User: The target is the bacterial UPF0311 protein RHA1_ro10221.

Target sequence: MKLIPEFSYTAELAEPQVVGPGPYGVRQVLPVTGGTVKGDRLSGTAAIGGGDWLLAGDDGFGRLDVRAQFNTDDGAVIYMSYQGLVEVTEAAASALTGGDSSTNFGDHYFVTTPRLECGDARYGWVNQTIFVGQGRITPGPVIEFQVFRVALQ

Starting binder: SGAAAFALIITYAEKKVKNLTSEEEAERLESLLEKAARKSGSSNPRAREILDRLLRQVRRWRRRNR

Folding the sequences together gives this model.
């Protein structure tokens, strides 16, 4: 099996709506307000209406639960859903407070499992593809994901 | 957009406050939480409430472990 790069994206999020501590951890809902998608076969913007139903665990891991859609530059709509797991190390938390701190891909566990769906024939290949993603935190702070398709060879 | 930053900082702090082992760790955690609280401001009172609770826990630990 090989991981082949397909696209990267960043998401713009609204203020968290804090459900608060419940039986599974602290639940927060983060509405999507925008974002940028860049790749050789897929580029566009994130539409308003998606969200992350994030669960903050007391084990130092955040559990992402995302539904979103992209408008491609050539007029298609791609639905994306994913779960993710982010190990929030001290370095990652420090980068999240701003300044010059950052993390790179592989510095900590930050992995997602995207699924994509599209009815436009130009993007039909996404319907038969398993994706994985990884995240990093760059100055700003900005959270960026690189998404790969899983190829047989 | 500081929204994603707050959510993930809470994730770190919830675990760390339960596992403090030194004054240096507690000082760094308090400093991190104070920065996060300053960035939250008055625009998200529920987020501030969680941060203030965590700050009180760290400060209590520091007083008990002087």
């Amino acid at each position: 099996m090989k991981l082949i790069p397909e696209f990267s994206y960043t998401a713009e999020l609204a203020e968290p709506q804090v459900v608060g501590p419940g039986p599974y951890g602290v639940r927060q809902v983060l509405p999507v307000t925008g974002g940028t998608v860049k790749g050789d076969r897929l580029s566009g913007t994130a539409a308003i209406g998606g969200g992350d139903w994030l669960l903050a665990g007391d084990d130092g891991f955040g559990r992402l639960d995302v539904r979103a859609q992209f408008n491609t530059d050539d007029g298609a709509v791609i639905y994306m859903s994913y779960q993710g797991l982010v190990e929030v190390t001290e370095a990652a938390a420090s980068a999240l407070t701003g300044g010059d701190s950052s993390t790179n891909f592989g510095d900590h566990y930050f992995v997602t499992t995207p699924r994509l769906e599209c009815g436009d024939a130009r993007y039909g290949w996404v319907n038969q593809t398993i994706f994985v993603g990884q995240g990093r935190i760059t100055p700003g702070p900005v959270i960026e994901f690189q998404v790969f398709r899983v190829a047989l060879q | 957009s500081g929204a994603a930053a707050f959510a993930l900082i809470i994730t770190y702090a919830e675990k760390k406050v339960k596992n403090l082992t030194s004054e240096e760790e507690a000082e760094r955690l308090e400093s991190l939480l104070e920065k996060a609280a300053r960035k939250s401001g008055s625009s998200n009172p529920r987020a501030r409430e969680i941060l203030d609770r965590l700050l009180r826990q760290v400060r209590r630990w520091r007083r008990r472990n002087r």

Expert: Every structure and every effect on binding described here is a computed prediction rather than a measurement.

User: In the first round, do the binder substitutions Leu8 to Ile and Ala47 to Leu push affinity up or down?

Expert: Neither direction, the predictions suggest. In the first helix, Ile8 keeps leucine's contacts with the target's Val88 and Leu96 and adds Leu54. In the third, Leu47 rests on the target's Val18, which alanine only grazed. However, the binder's Thr11 loses the target's Gly60 and Phe61, perhaps offsetting the gains. The starting design remains the incumbent, the best so far.

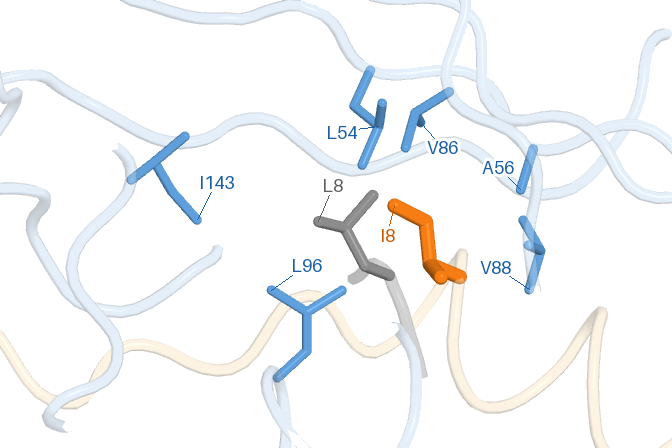
Leu8 to Ile near the target's Leu54, Val88 and Leu96, with the old side chain gray, the new one orange and target residues blue. In every panel, a dashed line is a polar contact in that particular model; the description keeps to bonds found in a majority of the models.

User: Is the binder improved by Ala7 to Gln?

Expert: It appears not; predicted binding hardly changes, so alanine stays. Gln7 lies against the target's Val26 and Gln28, where alanine made only glancing contact nearby, but the binder's Phe6 loses the target's Pro16. Contacts seem to be traded without net benefit.

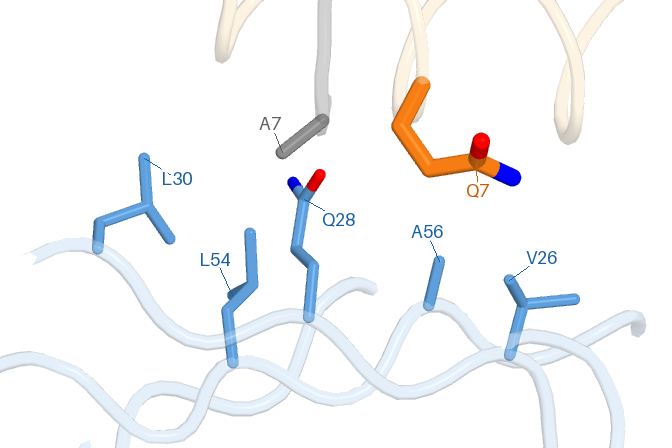
Ala7 to Gln, with the target's Val26, Gln28 and Leu30.

User: Would Tyr12 to Ile help or hurt the interaction?

Expert: It is predicted to hurt, and tyrosine stays. From the first helix, its ring spans the target's Val88, Thr89, Glu90 and Ala93. A shorter, branched side chain probably cannot cover that surface, though the variant's placement is too uncertain to describe its contacts.

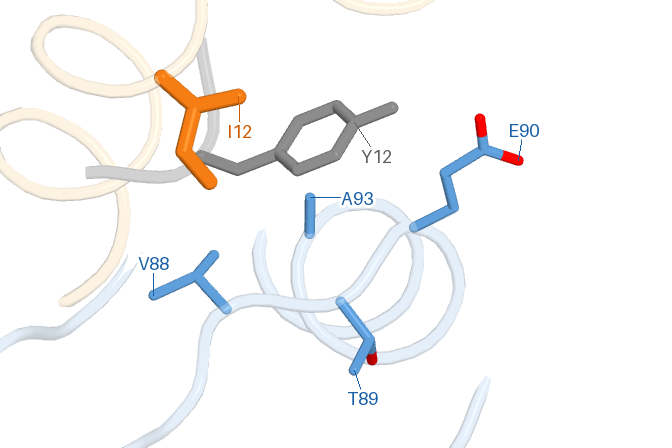
Tyr12 to Ile, with the target's Val88, Thr89, Glu90 and Ala93.

User: Does Phe6 to Leu retain, exceed or fall short of the incumbent's binding?

Expert: It retains it in the predictions, and the incumbent stands. Phenylalanine sits against the target's Pro16, while leucine merely brushes Glu15 and Pro16. That ring contact apparently contributes little.

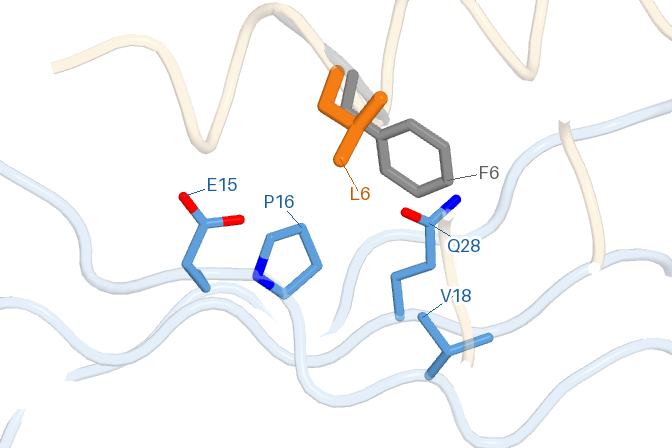
Phe6 to Leu, with the target's Glu15 and Pro16.

User: Is Ile9 to Ser with Lys18 to Glu better, worse or a tie?

Expert: Worse, as modelled, so both are dropped. Ile9 lies on Leu96 and Thr97 of a target helix, a surface the small, polar serine scarcely reaches. Glu18 gives up lysine's salt bridge with the target's Asp58 and shares that residue's negative charge. Either loss could be responsible.

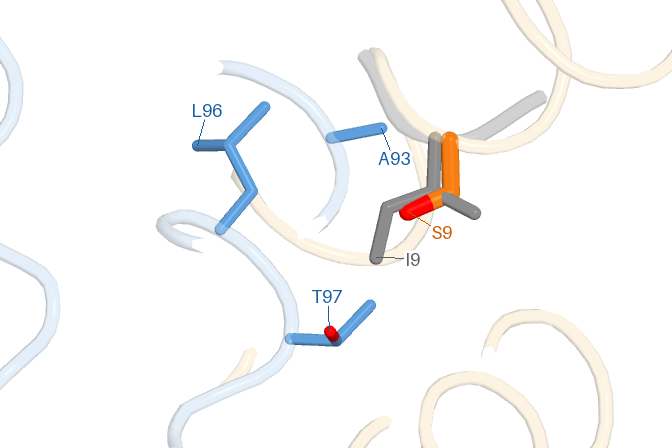
Ile9 to Ser, with the target's Ala93, Leu96 and Thr97.

User: What is your view of Ala4 to Met with Ile10 to Met: affinity up or down?

Expert: No clear shift is predicted, and neither is kept. Met4 settles onto the target's Leu13 and Ile143, which alanine hardly reached, while Met10, like isoleucine, only skims Gln28. The extra nonpolar contact near the start of the first helix brings no evident reward.

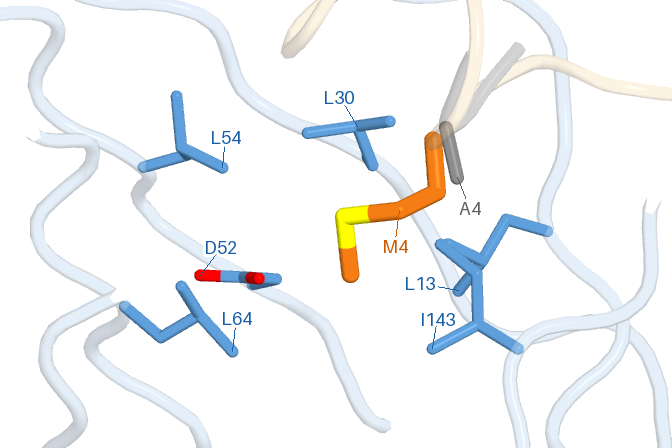
Ala4 to Met, with the target's Leu13, Leu30 and Ile143.

User: Do Leu8 to Tyr and Ile9 to Met improve the binder?

Expert: Apparently not; computed binding is level, and the incumbent holds. Tyr8 keeps the target's Val88 and Leu96 and extends to Leu54, Val86 and Ile143, so this hydrophobic patch has room for a ring. Met9 exchanges the target's Leu96 and Thr97 for Ala93. A gain at one position could be masking a loss at the other.

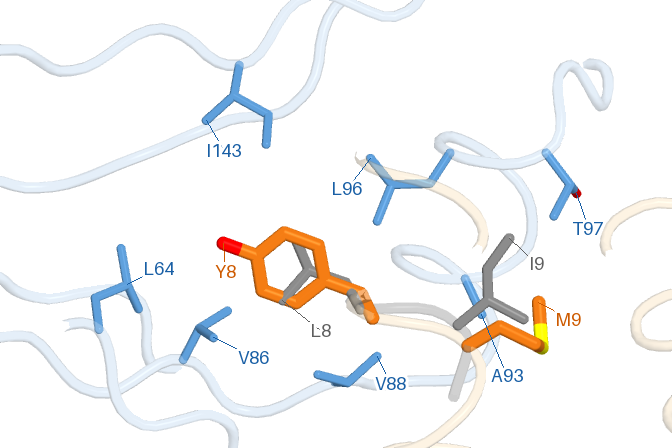
Leu8 to Tyr and Ile9 to Met, with the target's Val86, Val88, Ala93, Leu96 and Ile143.

User: Does Ala7 to Asp help or hurt?

Expert: Neither, really, by prediction, so alanine remains. Like glutamine, aspartate reaches the target's Val26 and Gln28, while the binder's Thr11 slips off the target's Phe61 and Val88. Position 7 seems to tolerate polar side chains without profiting from them.

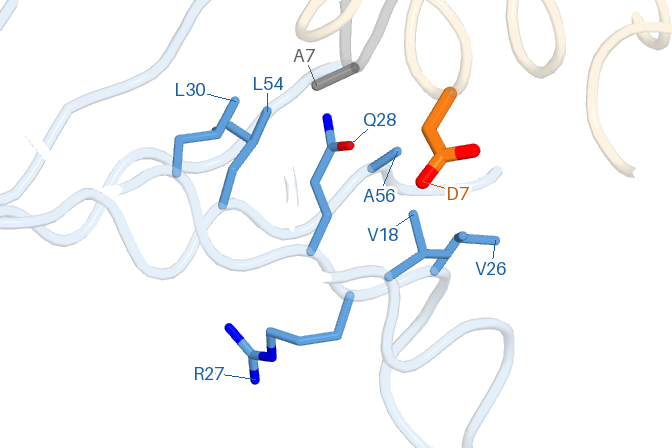
Ala7 to Asp, with the target's Val26 and Gln28.

User: How does Ser1 to Ala with Ile9 to Arg measure up to the incumbent?

Expert: Its predicted binding falls short, and both are discarded. Either residue at position 1 only grazes the target's Leu13 and Pro141. Arg9 keeps contact with the target's Thr97 but replaces packing on Leu96 with a hydrogen bond to its backbone. A charge on this largely nonpolar surface is the likelier problem, though it is not tested alone.

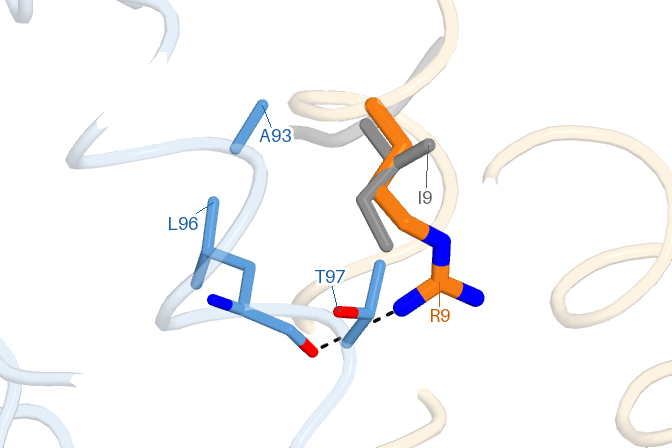
Ile9 to Arg, with the target's Ala93, Leu96 and Thr97.

User: Better, worse or tied for Leu8 to Arg with Tyr12 to Phe?

Expert: The prediction is worse, leaving the incumbent in place. Arg8 forms a salt bridge with the target's Asp52 and touches Leu96 and Ile143, but leaves Val88. Phe12 keeps tyrosine's packing partners. Burying a charge at position 8 may cost more than the salt bridge returns, although the missing hydroxyl at position 12 could also matter.

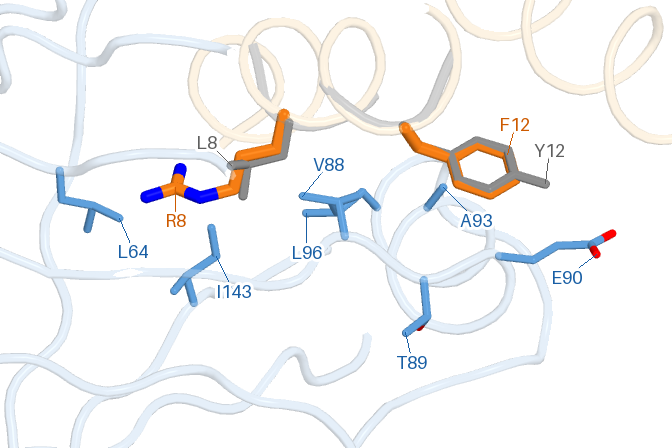
Leu8 to Arg and Tyr12 to Phe, with the target's Val88, Glu90, Leu96 and Ile143.

User: Which way do Ala3 to Met and Lys35 to Glu move affinity?

Expert: Neither way, according to the predictions, so neither is adopted. Met3 keeps the target's Glu15 and swaps Leu13 for Pro16. Position 35, in the second helix, makes only faint contact with the target's Thr97 with either charge, which may explain the indifference.

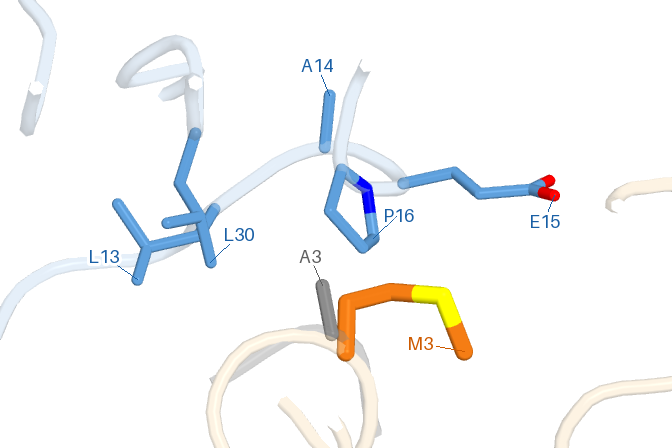
Ala3 to Met, with the target's Leu13, Glu15 and Pro16.

User: Is the binder any better with Lys18 to Tyr and Leu32 to Asn?

Expert: It appears not; predicted binding worsens, and both are rejected. Tyr18 loses the salt bridge to the target's Asp58 and finds no stable partner. In the second helix, Leu32 covers the target's Ala93 and Thr97, whereas asparagine offers a hydrogen bond to Thr97. That may be a poor trade, but the two effects cannot be separated.

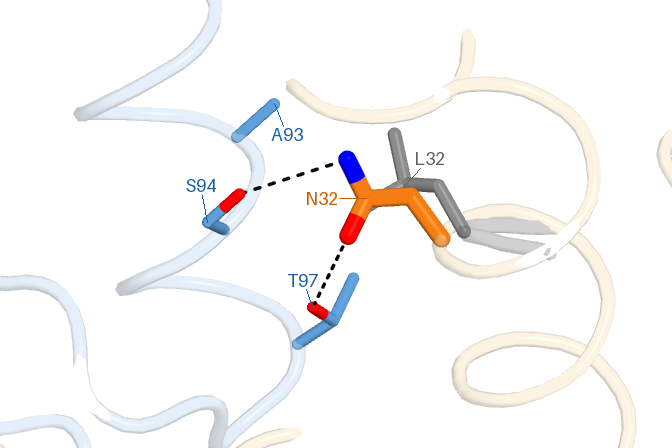
Leu32 to Asn, with the target's Ala93, Ser94 and Thr97.

User: Would Ile9 to Val with Arg46 to Val help or hurt?

Expert: Help, in the predictions, and this pair becomes the new incumbent. Val9 stays on the target's Thr97 but releases Leu96. In the third helix, Val46 leaves arginine's contact with the target's Val18 and lightly touches Gly20 and Pro21. The binder's Phe6 now meets the target's Val18, and its Leu8 reaches Val86. Smaller side chains may let the binder seat differently, but neither substitution earns the credit alone.

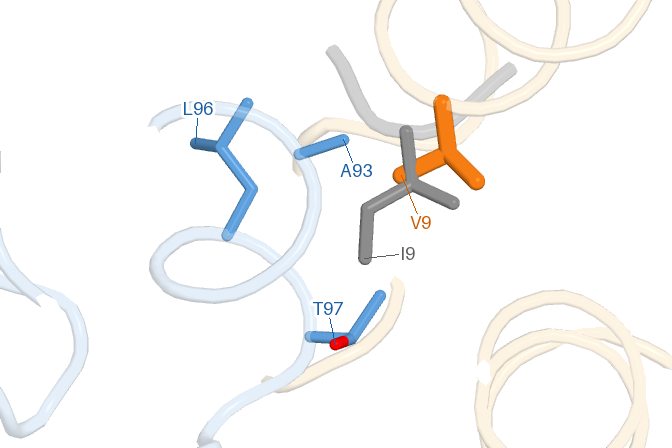
Ile9 to Val, with the target's Ala93, Leu96 and Thr97.

User: Does Leu32 to Ser match, exceed or fall short of that design?

Expert: It falls far short in predicted binding, so leucine stays. Serine loses the packing against the target's Ala93 and only just reaches Thr97. The binder's Thr11 also loses a hydrogen bond to the backbone of the target's Gly57. This lone substitution, consistent with the asparagine variant, suggests that position 32 needs nonpolar bulk.

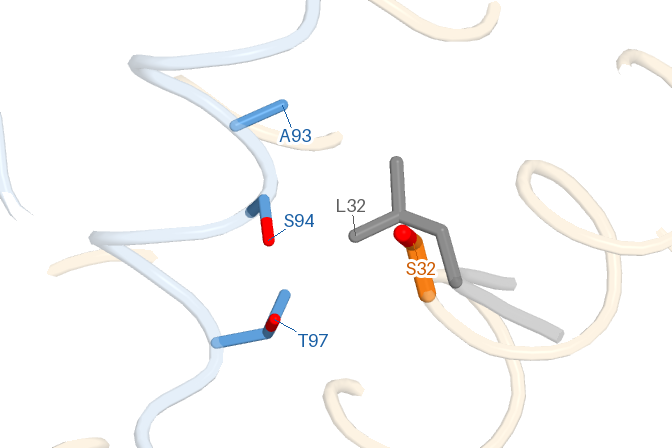
Leu32 to Ser, with the target's Ala93, Ser94 and Thr97.

User: How would you tag Arg60 to Glu: better, worse or tie?

Expert: A predicted tie, and arginine is retained. Neither side chain at this third-helix position makes lasting contact with the target, so the charge reversal probably matters little, despite some reshuffled contacts elsewhere.

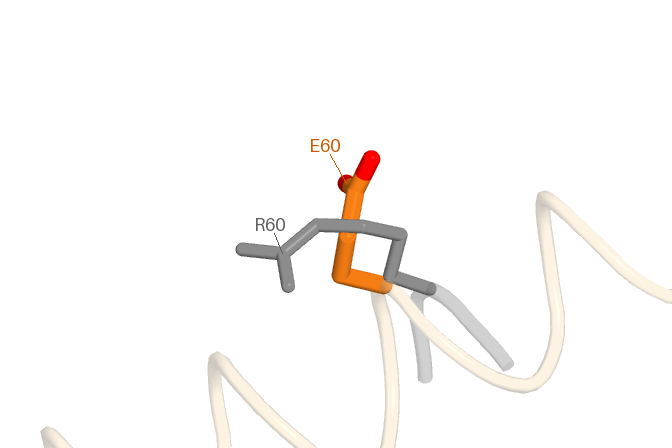
Arg60 to Glu, with no target residue close enough to be drawn.

User: Does Asn44 to Gln send affinity up or down?

Expert: Up, by prediction, and it joins the incumbent. From the loop before the third helix, Asn44 rests against the target's Val18. Glutamine preserves that contact and hydrogen bonds to the backbone of Pro16. Asparagine made such a bond in the starting design but lacks it by this round, so the extra methylene plausibly restores the reach.

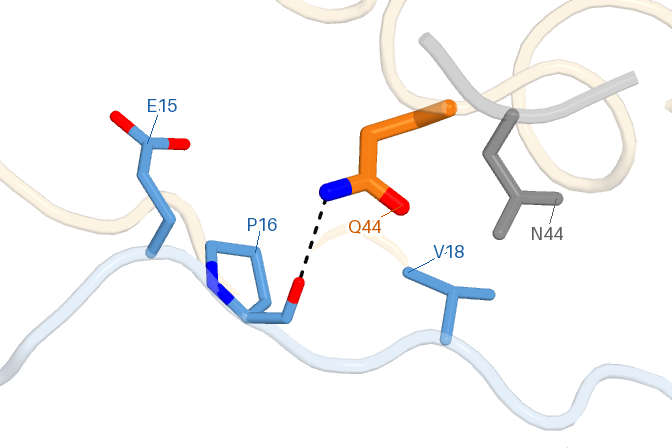
Asn44 to Gln, with the target's Glu15, Pro16 and Val18.

User: Do Thr11 to Val and Leu32 to Ile make an improvement?

Expert: It appears so; predicted binding strengthens, and both carry forward. Valine resembles threonine in shape but lacks its hydroxyl. It forfeits the hydrogen bond to the target's Gly57 backbone, keeps Ala56, Gly60 and Val88, and adds Phe61 and Gly62. Ile32 holds the target's Ala93 but lets go of Thr97. The binder's Tyr12 and Gln44 also gain hydrogen bonds to the target's Glu90 and Glu15, respectively. A closer nonpolar fit at position 11 is a reasonable explanation, though Ile32 may contribute.

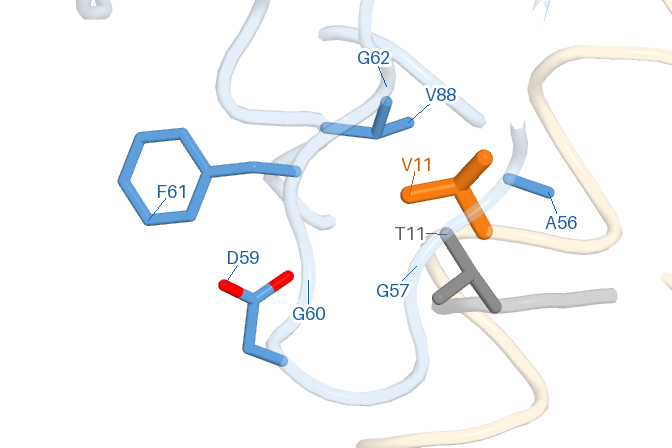
Thr11 to Val, with the target's Ala56, Gly57, Gly60, Phe61, Gly62 and Val88.

User: Would Val9 to Ile with Thr21 to Lys help or hurt?

Expert: Neither, as computed, so the incumbent is unchanged. Val9 now sits on the target's Ala93, and isoleucine shifts that contact to Leu96 and Thr97. Loop position 21 has no stable target partner either way. Both branched residues seem acceptable at position 9.

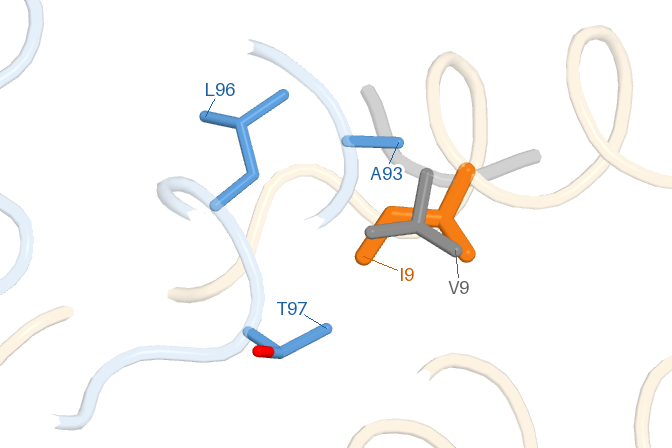
Val9 to Ile, with the target's Ala93, Leu96 and Thr97.

User: Does Val9 to Ile with Ser31 to Arg hold, beat or trail the incumbent's binding?

Expert: It is predicted to trail, and neither is kept. Ile9 again lies on the target's Leu96 and Thr97, while the binder's Tyr12 loses its hydrogen bond to the target's Glu90. The previous tie casts suspicion on Arg31, in the second helix. Yet neither it nor serine steadily touches the target, so direct contacts leave the drop unexplained.

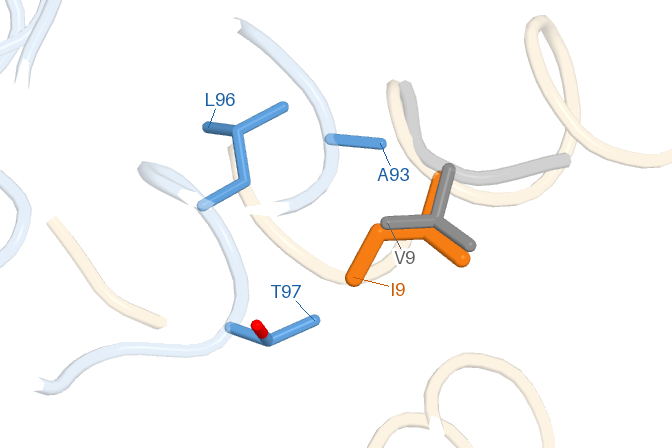
Val9 to Ile, with the target's Ala93, Leu96 and Thr97.

User: Which design is best overall, and what does this target want?

Expert: The best carries Ile9 to Val, Thr11 to Val, Leu32 to Ile, Asn44 to Gln and Arg46 to Val. It has a confidently modelled interface and is predicted to bind far better than the start.

Final binder: SGAAAFALVIVYAEKKVKNLTSEEEAERLESILEKAARKSGSSQPVAREILDRLLRQVRRWRRRNR

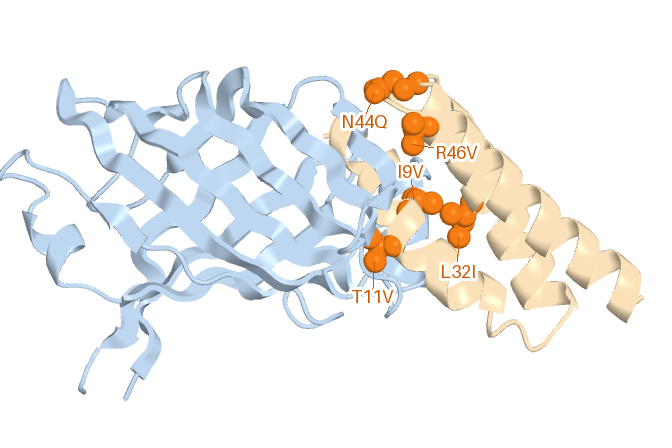
The whole final complex, with the target pale blue, the binder pale orange and side chains that differ from the start as orange spheres.

The predictions favor a largely nonpolar face on the first helix. Position 8 suits leucine, and seems to accept isoleucine or tyrosine, against the target's Leu54, Val88 and Leu96. Position 9 suits valine or isoleucine beside the target's Ala93, and Val11 fits between its Gly60 loop and Val88. Tyr12 supplies a ring across the target's Val88 to Ala93 and a hydrogen bond to Glu90. In the second helix, position 32 needs leucine or isoleucine over the target's Ala93.

Polar contacts complete the modelled interface. Gln44 hydrogen bonds to the target's Glu15 and the backbone of Pro16 and Val18, while Arg28, never varied, pairs with the target's Glu90.

The predictions most clearly disfavor serine at position 32 and isoleucine at 12. Evidence from paired substitutions also argues against arginine at 8, 9 or 31, serine at 9, asparagine at 32 and replacing Lys18, although that lysine's salt bridge is absent from the final model. Larger side chains at 3, 4, 7 and 47 make new contacts without a predicted gain, so added contact alone is a poor guide here.